Side-chain replacements in a minibinder against a WG repeat-containing protein

The binder covered a patch of strands and loops on a WG repeat-containing protein from the Bacteroidota/Chlorobiota group, where hydrophobic side chains lie among charged ones. Every structure and binding outcome described here was computed, not measured.

Target sequence: MNSEWKKIMKSIKYLIVISFTFLVTINIQGREKLIPFEYGDFMGYKNNKGEIVLPAKYRMAEKFSKYGIAAVVDDSSWAYIDTKGNVVIRPCSWDNFPDEFCDGLARFKKDEMFGFFNRKGEIVITNKFSYCSRFSNGLAAFCDGCKKQYIGEYDFYKGGKWGYINTKGKIVIEPIYEEAYDFEKGKAIVKLDSVWYYINKNGKVIKKVK

Starting 75-residue binder: MEENDVYKIARKVRKRAEEFKEENGSITEEEAEAIARETLNEFASEEDKKEPVYEYIRRGVFYFQRMLYKELKAE

Co-folded model of the target and the binder:
């Protein structure tokens, strides 16, 4: 077998592998897209062919994201479900809808402690804060030692010290503040020793708030 | 009205906003808000608007409308 024949056989094998990989990839990517549908007071999901995949049992059903999860209201609460209808994670909700993703993260609460999950439904920051704000400008305020109080029908979190974490859950600004607001345009308003300050993202005081 | 009516209203708001965008090629924030307001008013009588649950539903509907508009604008 001469060198030209070996080159030909190698090229044929290479083309076969590329074609198979391409076909498998296309088949996976073209697999079943779930489309919300309504039936009475409930919603379910059907595929591109109109076949029911998840029966109408959700009071609300959002489109599946590219990450393969969808927000629904089941018989318990808001949940992100996979394409088989399994609950992946239950987000915090505000005004009857799921907590917004900010800087790629949304809040969840488990065992009375707050943490964060990503758009894939994966926990990124475990539930370890007595309270936390949503992310803004890459930082989220968190409370160390806050206690839940009820005022009417709403929860409030008071009595602790506030600091800030980054999107990896690392403390960037130590919890020393009585009050802490979200970062906007690189600064935040915080309260220390009954005085309000603007601070930067490193926790350095910019100026007093009048 | 009851709390779960927020989801019935939100579903109708989505349908109307999507139809509007399809028919007109685009949707503005003002148009999405108007659709939400009109839809809410169709579900809520003047008597319903006096009940505490109405404010709960109203806040949810407009929160949903703002998220919906962001979704439709990005498409």
């Amino acid at each position: 077998m001469n060198s030209e024949w070996k080159k030909i056989m190698k090229s044929i094998k290479y083309l076969i592998v590329i074609s198979f990989t391409f076909l498998v990839t296309i088949n996976i990517q073209g697999r079943e897209k779930l489309i919300p549908f309504e039936y009475g007071d409930f919603m379910g999901y059907k595929n591109n062919k109109g076949e029911i995949v998840l029966p109408a049992k959700y009071r609300m059903a959002e489109k599946f994201s590219k990450y393969g999860i969808a927000a629904v209201v089941d018989d318990s609460s808001w949940a992100y479900i996979d394409t088989k209808g399994n609950v992946v994670i239950r987000p915090c909700s505000w005004d009857n809808f799921p907590d917004e993703f900010c800087d790629g993260l949304a809040r969840f609460k488990k065992d009375e402690m707050f943490g964060f999950f990503n758009r894939k439904g994966e926990i990124v920051i475990t539930n370890k804060f007595s309270y936390c704000s949503r992310f803004s400008n890459g930082l989220a305020a968190f409370c160390d030692g806050c206690k839940k109080q009820y005022i009417g029908e709403y929860d409030f979190y008071k009595g602790g010290k506030w600091g800030y974490i980054n999107t990896k859950g690392k403390i960037v600004i130590e919890p020393i503040y009585e009050e802490a607001y979200d970062f906007e345009k690189g600064k935040a308003i915080v309260k220390l020793d009954s005085v309000w300050y603007y601070i930067n993202k490193n926790g350095k005081v910019i100026k007093k708030v009048k | 009205m009851e709390e779960n009516d927020v989801y019935k209203i939100a579903r109708k708001v989505r349908k109307r906003a999507e139809e509007f965008k399809e028919e007109n090629g685009s949707i503005t924030e003002e148009e999405a808000e108007a659709i939400a307001r009109e839809t809410l008013n169709e579900f809520a009588s003047e008597e319903d608007k006096k009940e505490p649950v109405y404010e709960y539903i109203r806040r949810g509907v407009f929160y949903f409308q703002r998220m919906l508009y962001k979704e439709l604008k990005a498409e």

Binder helix 1 lay across target M43, M60, V73, W78 and F97, with salt bridges to target E38, D41, E62 and K63. Helix 3 ran along the target loop from W94 to E100. Each mutant was built on, and compared with, the best design so far, called the working design. Replacements always refer to binder residues.

(1) R11F/G60A/E71S greatly reduced predicted binding. In helix 1, phenylalanine kept the packing of R11 against target M43 and M60 but lost its salt bridge to target E38 and its hydrogen bonds to the target backbone. In helix 3, A60, like glycine, only grazed the target, and S71 made no lasting contact. The lost polar bonds were a plausible cause.

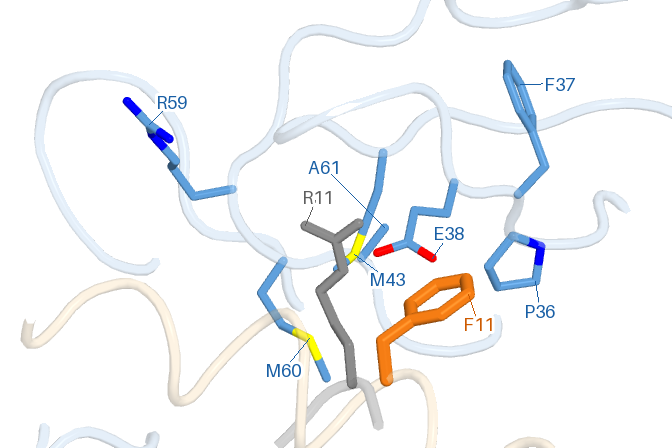
R11F (old side chain gray, new orange) is shown with target residues in blue, including E38, M43 and M60. Here and below, any dashes link polar atoms that lie close in one sampled model; the text follows the consensus of the predictions, so the two can differ.

(2) Y63R/F64Y improved predicted binding and became the working design. In helix 3, R63 retained the tyrosine's packing on target D95 and F97 and added hydrogen bonds to the backbone of target W94, F97 and P98. Y64 packed on target M60 and F97 as phenylalanine had. Arginine can donate to several carbonyls at once, which may explain the gain, although neither replacement was tested alone.

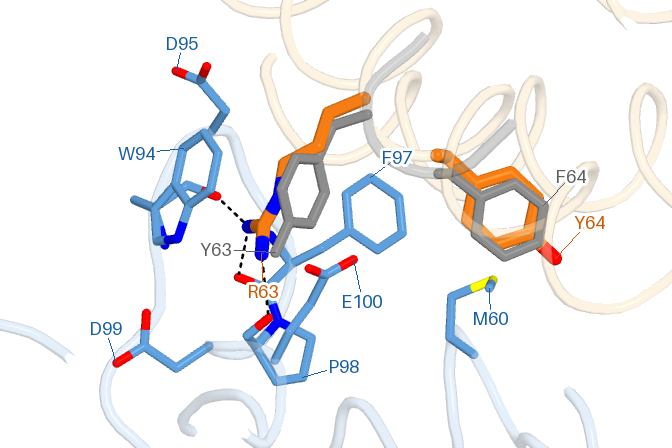
Y63R/F64Y is shown with target M60, W94, D95, F97 and P98.

(3) Y7T/R63V was far inferior by the score, and the binder could not be placed reliably. Y7, in helix 1, had packed against six target residues, including M60, V73, W78 and F97, and hydrogen-bonded to target W78 and the N96 backbone. Threonine is probably too short to fill that site, while valine cannot form the loop bonds of R63.

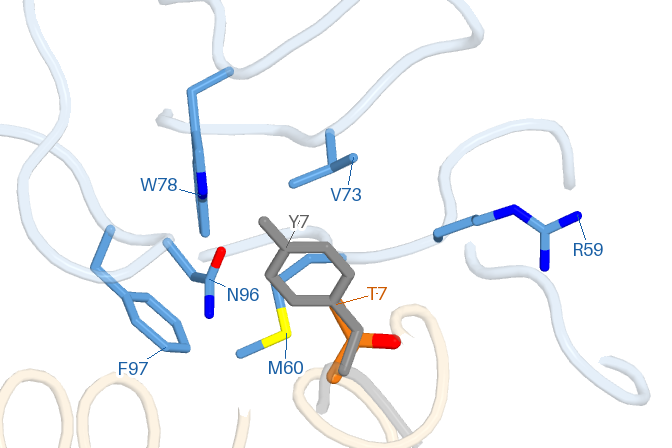
Y7T is shown with target M60, V73, W78 and F97.

(4) V6T/Y7L/G60Q made predicted binding much weaker. L7 reached only target V73 and F97 and lacked both of the tyrosine's hydrogen bonds, suggesting that hydrophobicity alone was insufficient. T6 packed on target F97 in place of N96, and Q60 lay against target D95 and N96, where glycine had left space.

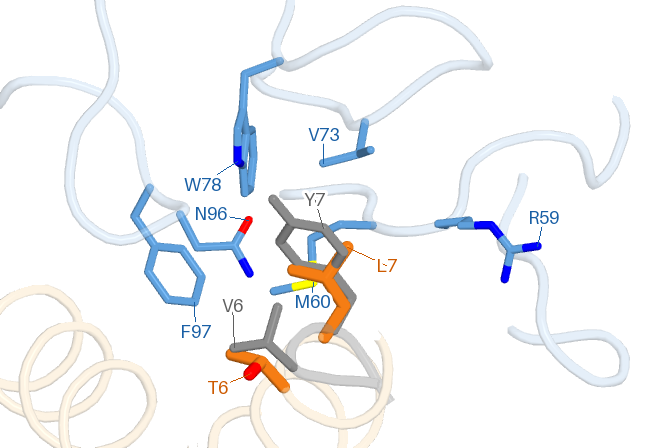
V6T/Y7L is shown with target V73, W78, N96 and F97.

(5) V6A/G60K was predicted to destabilize the complex severely, with no dependable binding position. Alanine shortened a side chain that had rested on target N96. Lysine might have suited the charge of target D95, but the gap between binder G60 and the target loop was perhaps too narrow for it.

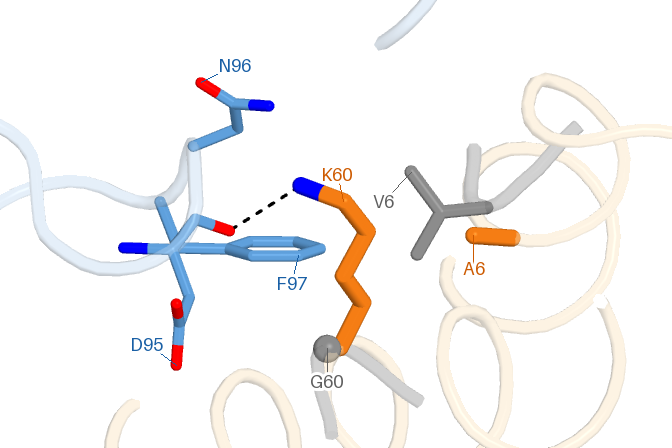
V6A/G60K is shown with target D95, N96 and F97.

(6) V53M/Y56K was superior by the score, and both helix 3 replacements were carried forward. Position 53 had no stable target contact before or after. K56 gave up the tyrosine's packing and hydrogen bond with target N96, which bonded to binder E3 instead. Lysine may suit this acidic region, but the contacts did not clearly explain the gain.

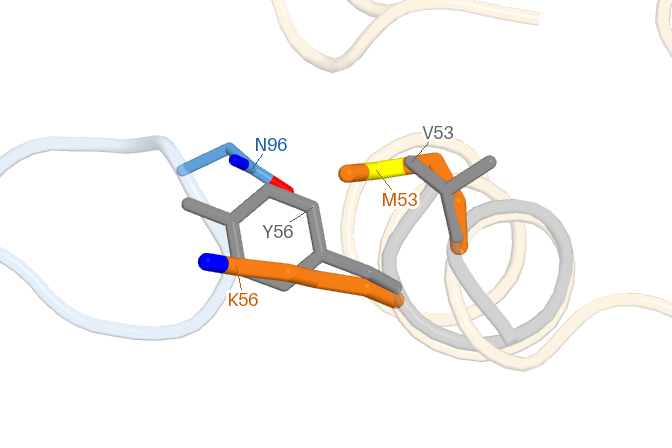
V53M/Y56K is shown with target N96.

(7) R11N/G60Q sharply reduced predicted binding. N11 still touched target M43 and M60 and bonded to the backbone of target R59, but no longer reached target E38, G40 or D41. Q60 gained a hydrogen bond to target N96, while binder V6 and R59 lost packing against the same loop, possibly through crowding.

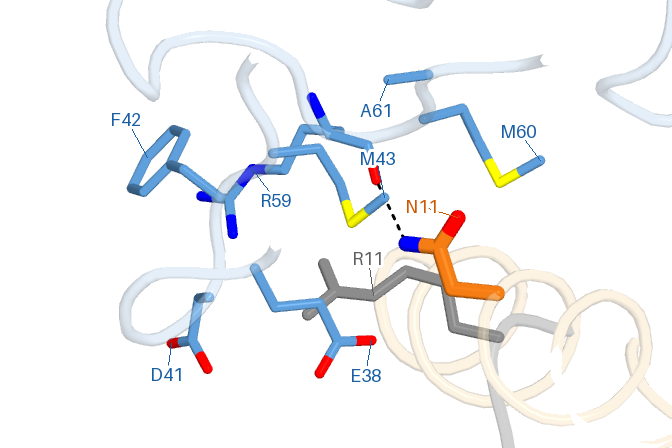
R11N is shown with target E38, D41, M43, R59 and M60.

(8) E19K/E55F left predicted binding essentially unchanged and was not retained. Neither position 19 in helix 1 nor position 55 in helix 3 held a target contact in either form, consistent with their tolerance of such different chemistry.

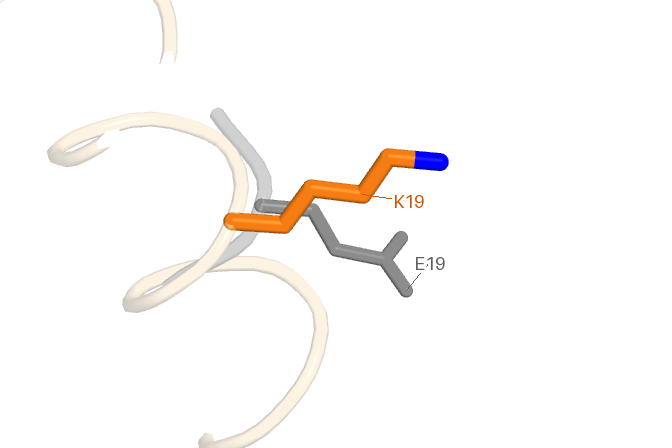
E19K is shown, with no target residue near enough to be drawn.

(9) With Y7I/R11W/R59H, predicted binding was far weaker. I7 kept part of the tyrosine's packing but neither hydrogen bond. W11 in helix 1 and H59 in helix 3 formed hydrogen bonds to target E38 and D95, respectively, where the arginines had formed salt bridges. Neutral partners probably served these carboxylates less well.

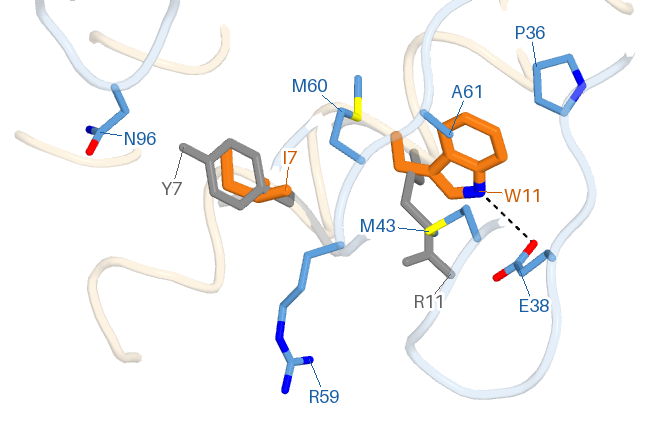
Y7I/R11W is shown with target E38, M43, M60 and N96.

(10) R63Y/Y64W was inferior by the score. W64 packed on target M60 and F97, as Y64 had. Y63 bonded to the backbone of target P98 and E100 but lost the arginine's bonds to target W94 and F97, suggesting that one hydroxyl held the loop less effectively than a guanidinium group.

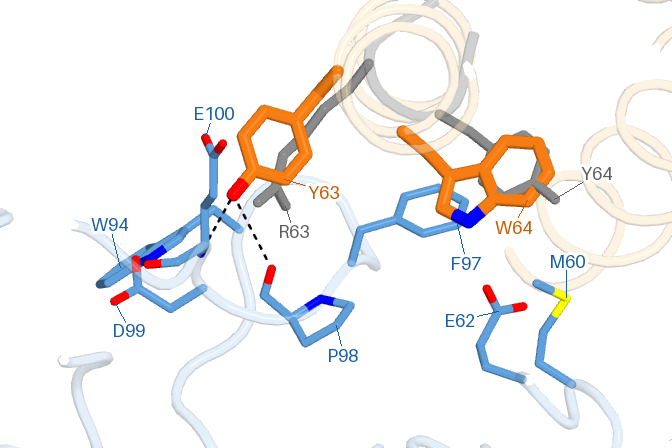
R63Y/Y64W is shown with target M60, W94, F97, P98 and E100.

(11) Predicted binding fell with R59D/R63V. Aspartate removed the salt bridge to target D95 and placed a like charge near it. V63 packed on target D95 and F97 but made no backbone bonds. A new salt bridge from binder K70 to target E100 apparently did not compensate.

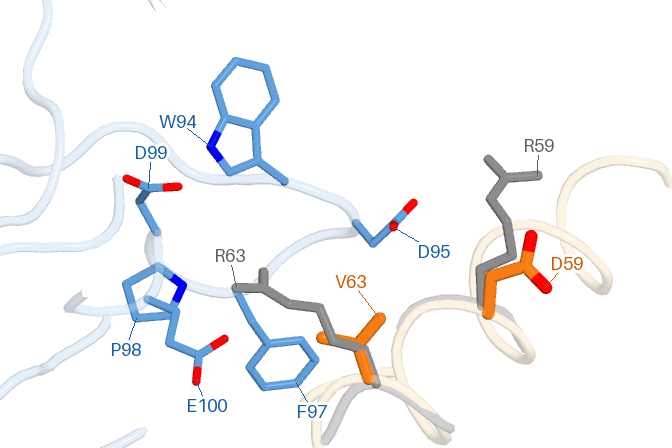
R59D/R63V is shown with target W94, D95, F97 and P98.

(12) N4T/R63Y was predicted to destabilize the complex. In helix 1, T4 packed on target R59 just as asparagine had. Y63 kept only the bond to target P98 out of the arginine's three backbone bonds, making it the likelier cause.

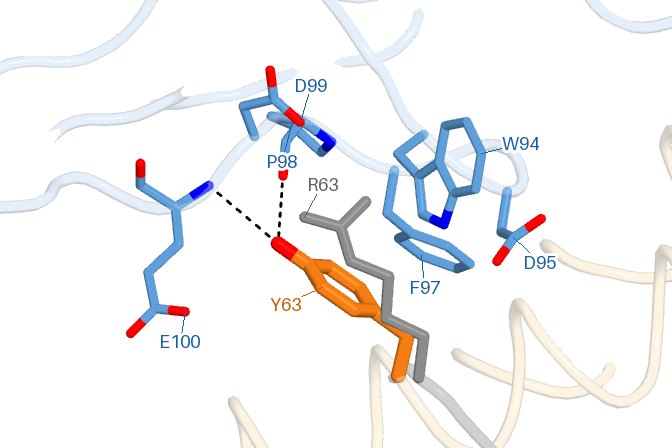
R63Y is shown with target W94, F97 and P98.

(13) N4D/K56Y/R63Y reduced predicted binding substantially. D4 formed a salt bridge with target R59, and Y56 recovered its contacts with target N96. However, Y63 made no backbone bonds, and binder Y7 lost its packing on target R59. Removing two positive charges and adding a negative one may also have suited this largely acidic surface poorly.

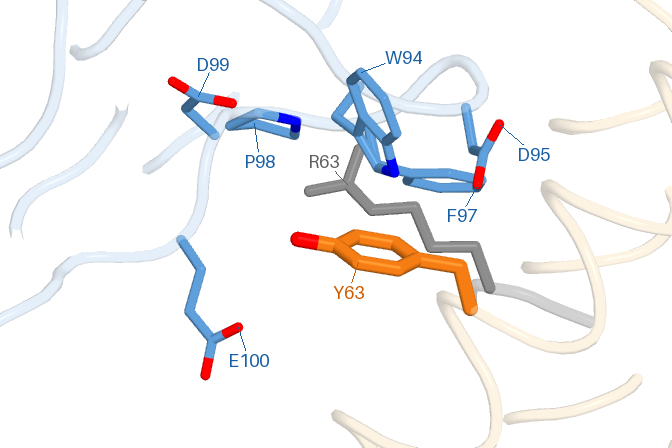
R63Y is shown with target W94, D95, F97 and P98.

(14) For N4D/K56S, predicted binding was about the same, and the working design stood. D4 again paired with target R59, while S56 made a backbone hydrogen bond to target N96 and binder E3 lost its bond there. Unless the effects cancelled, lysine was not essential at 56, and N4D was unlikely to explain the preceding loss by itself.

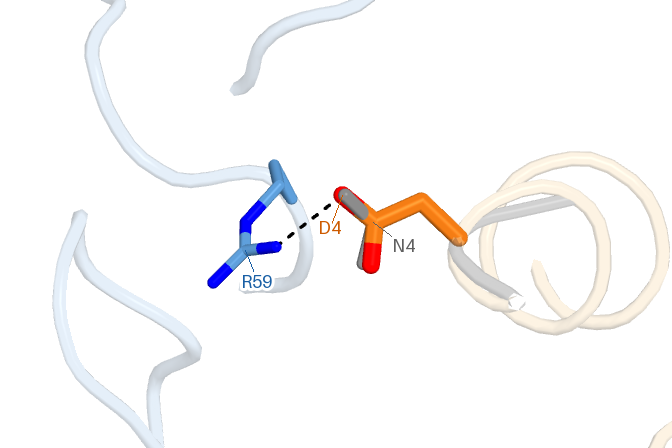
N4D is shown with target R59.

(15) K15Y/G60L was greatly inferior by the score and yielded no trustworthy model of the complex. K15, in helix 1, had made no lasting target contact, whereas G60 lay close to target D95, N96 and F97. Crowding by leucine was therefore the more plausible explanation.

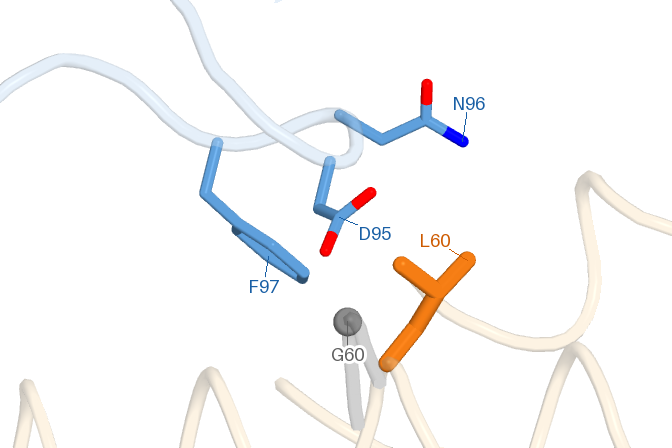
G60L is shown with target D95, N96 and F97.

(16) A10L/E75D gave weaker predicted binding. In helix 1, L10 packed on target M60 where alanine had touched target F97, and binder Y7 lost both hydrogen bonds, suggesting that the added bulk displaced the helix. At the binder's C terminus, D75 lost only a marginal contact with target K63.

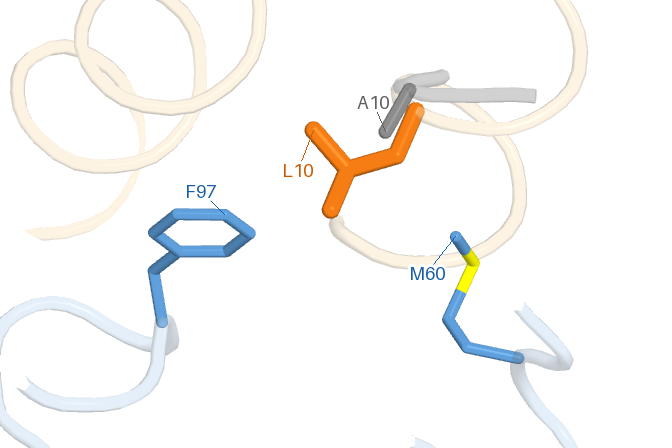
A10L is shown with target M60 and F97.

(17) N4E/F20Y/Q65A was predicted to stabilize the complex and became the working design. E4 lost the asparagine's packing on target R59, and positions 20 (helix 1) and 65 (helix 3) had no steady target contact before or after. Elsewhere, binder E3, K56 and R59 gained contacts with target N96, D95 and Y154, respectively, while binder K8 and R11 lost some. The benefit may have been indirect, and the contacts did not identify its source.

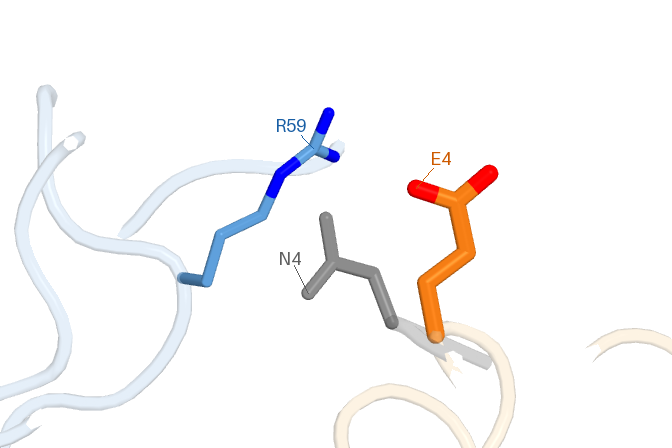
N4E is shown with target R59.

(18) K8A/R11A/R14K made predicted binding much weaker. Among these helix 1 positions, K8 had only brushed target D41, and K14 preserved the arginine's salt bridge to target E62. A11 lost the salt bridge to target E38, the packing on target M43 and M60 and the bond to the target R59 backbone, which probably accounted for most of the decline.

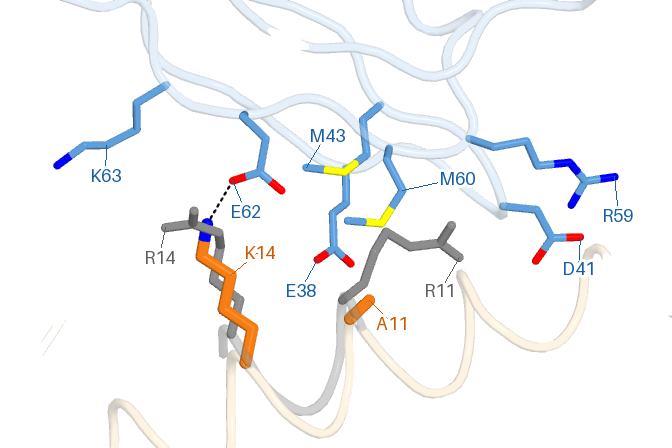
R11A/R14K is shown with target E38, M43, M60 and E62.

The best design overall was mutant 17, which carried N4E/F20Y/V53M/Y56K/Y63R/F64Y/Q65A. Its predicted binding was far stronger than that of the starting binder, and its interface was modelled with confidence.

Final sequence: MEEEDVYKIARKVRKRAEEYKEENGSITEEEAEAIARETLNEFASEEDKKEPMYEKIRRGVFRYARMLYKELKAE

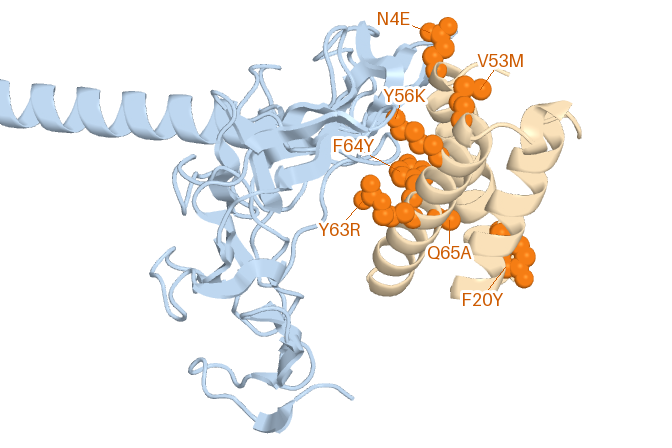
The final complex is shown with the target pale blue, the binder pale orange and side chains differing from the start as orange spheres.

Because replacements were always made in groups, the preferences at single positions remain inferences. On helix 1, the predictions favored tyrosine at 7, covering target M60, V73, W78 and F97 while forming hydrogen bonds, and arginine at 11, crossing target M43 and M60 to pair with E38. On helix 3, they favored arginine at 63 for the backbone of target W94, F97 and P98, and arginine at 59 for target D95. An aromatic residue at 64 covered target M60 and F97 throughout the successive working designs, and binder R14 and E18 paired with target E62 and K63 at the edge of the final interface.

The predictions also favored small residues where the helices approached target F97, namely alanine at 10 and glycine at 60. Binder positions 4, 19, 55 and 56 appeared more tolerant. The changes to avoid were shortening Y7, replacing R11 or R63, placing an acid opposite target D95, and adding bulk at 10 or 60.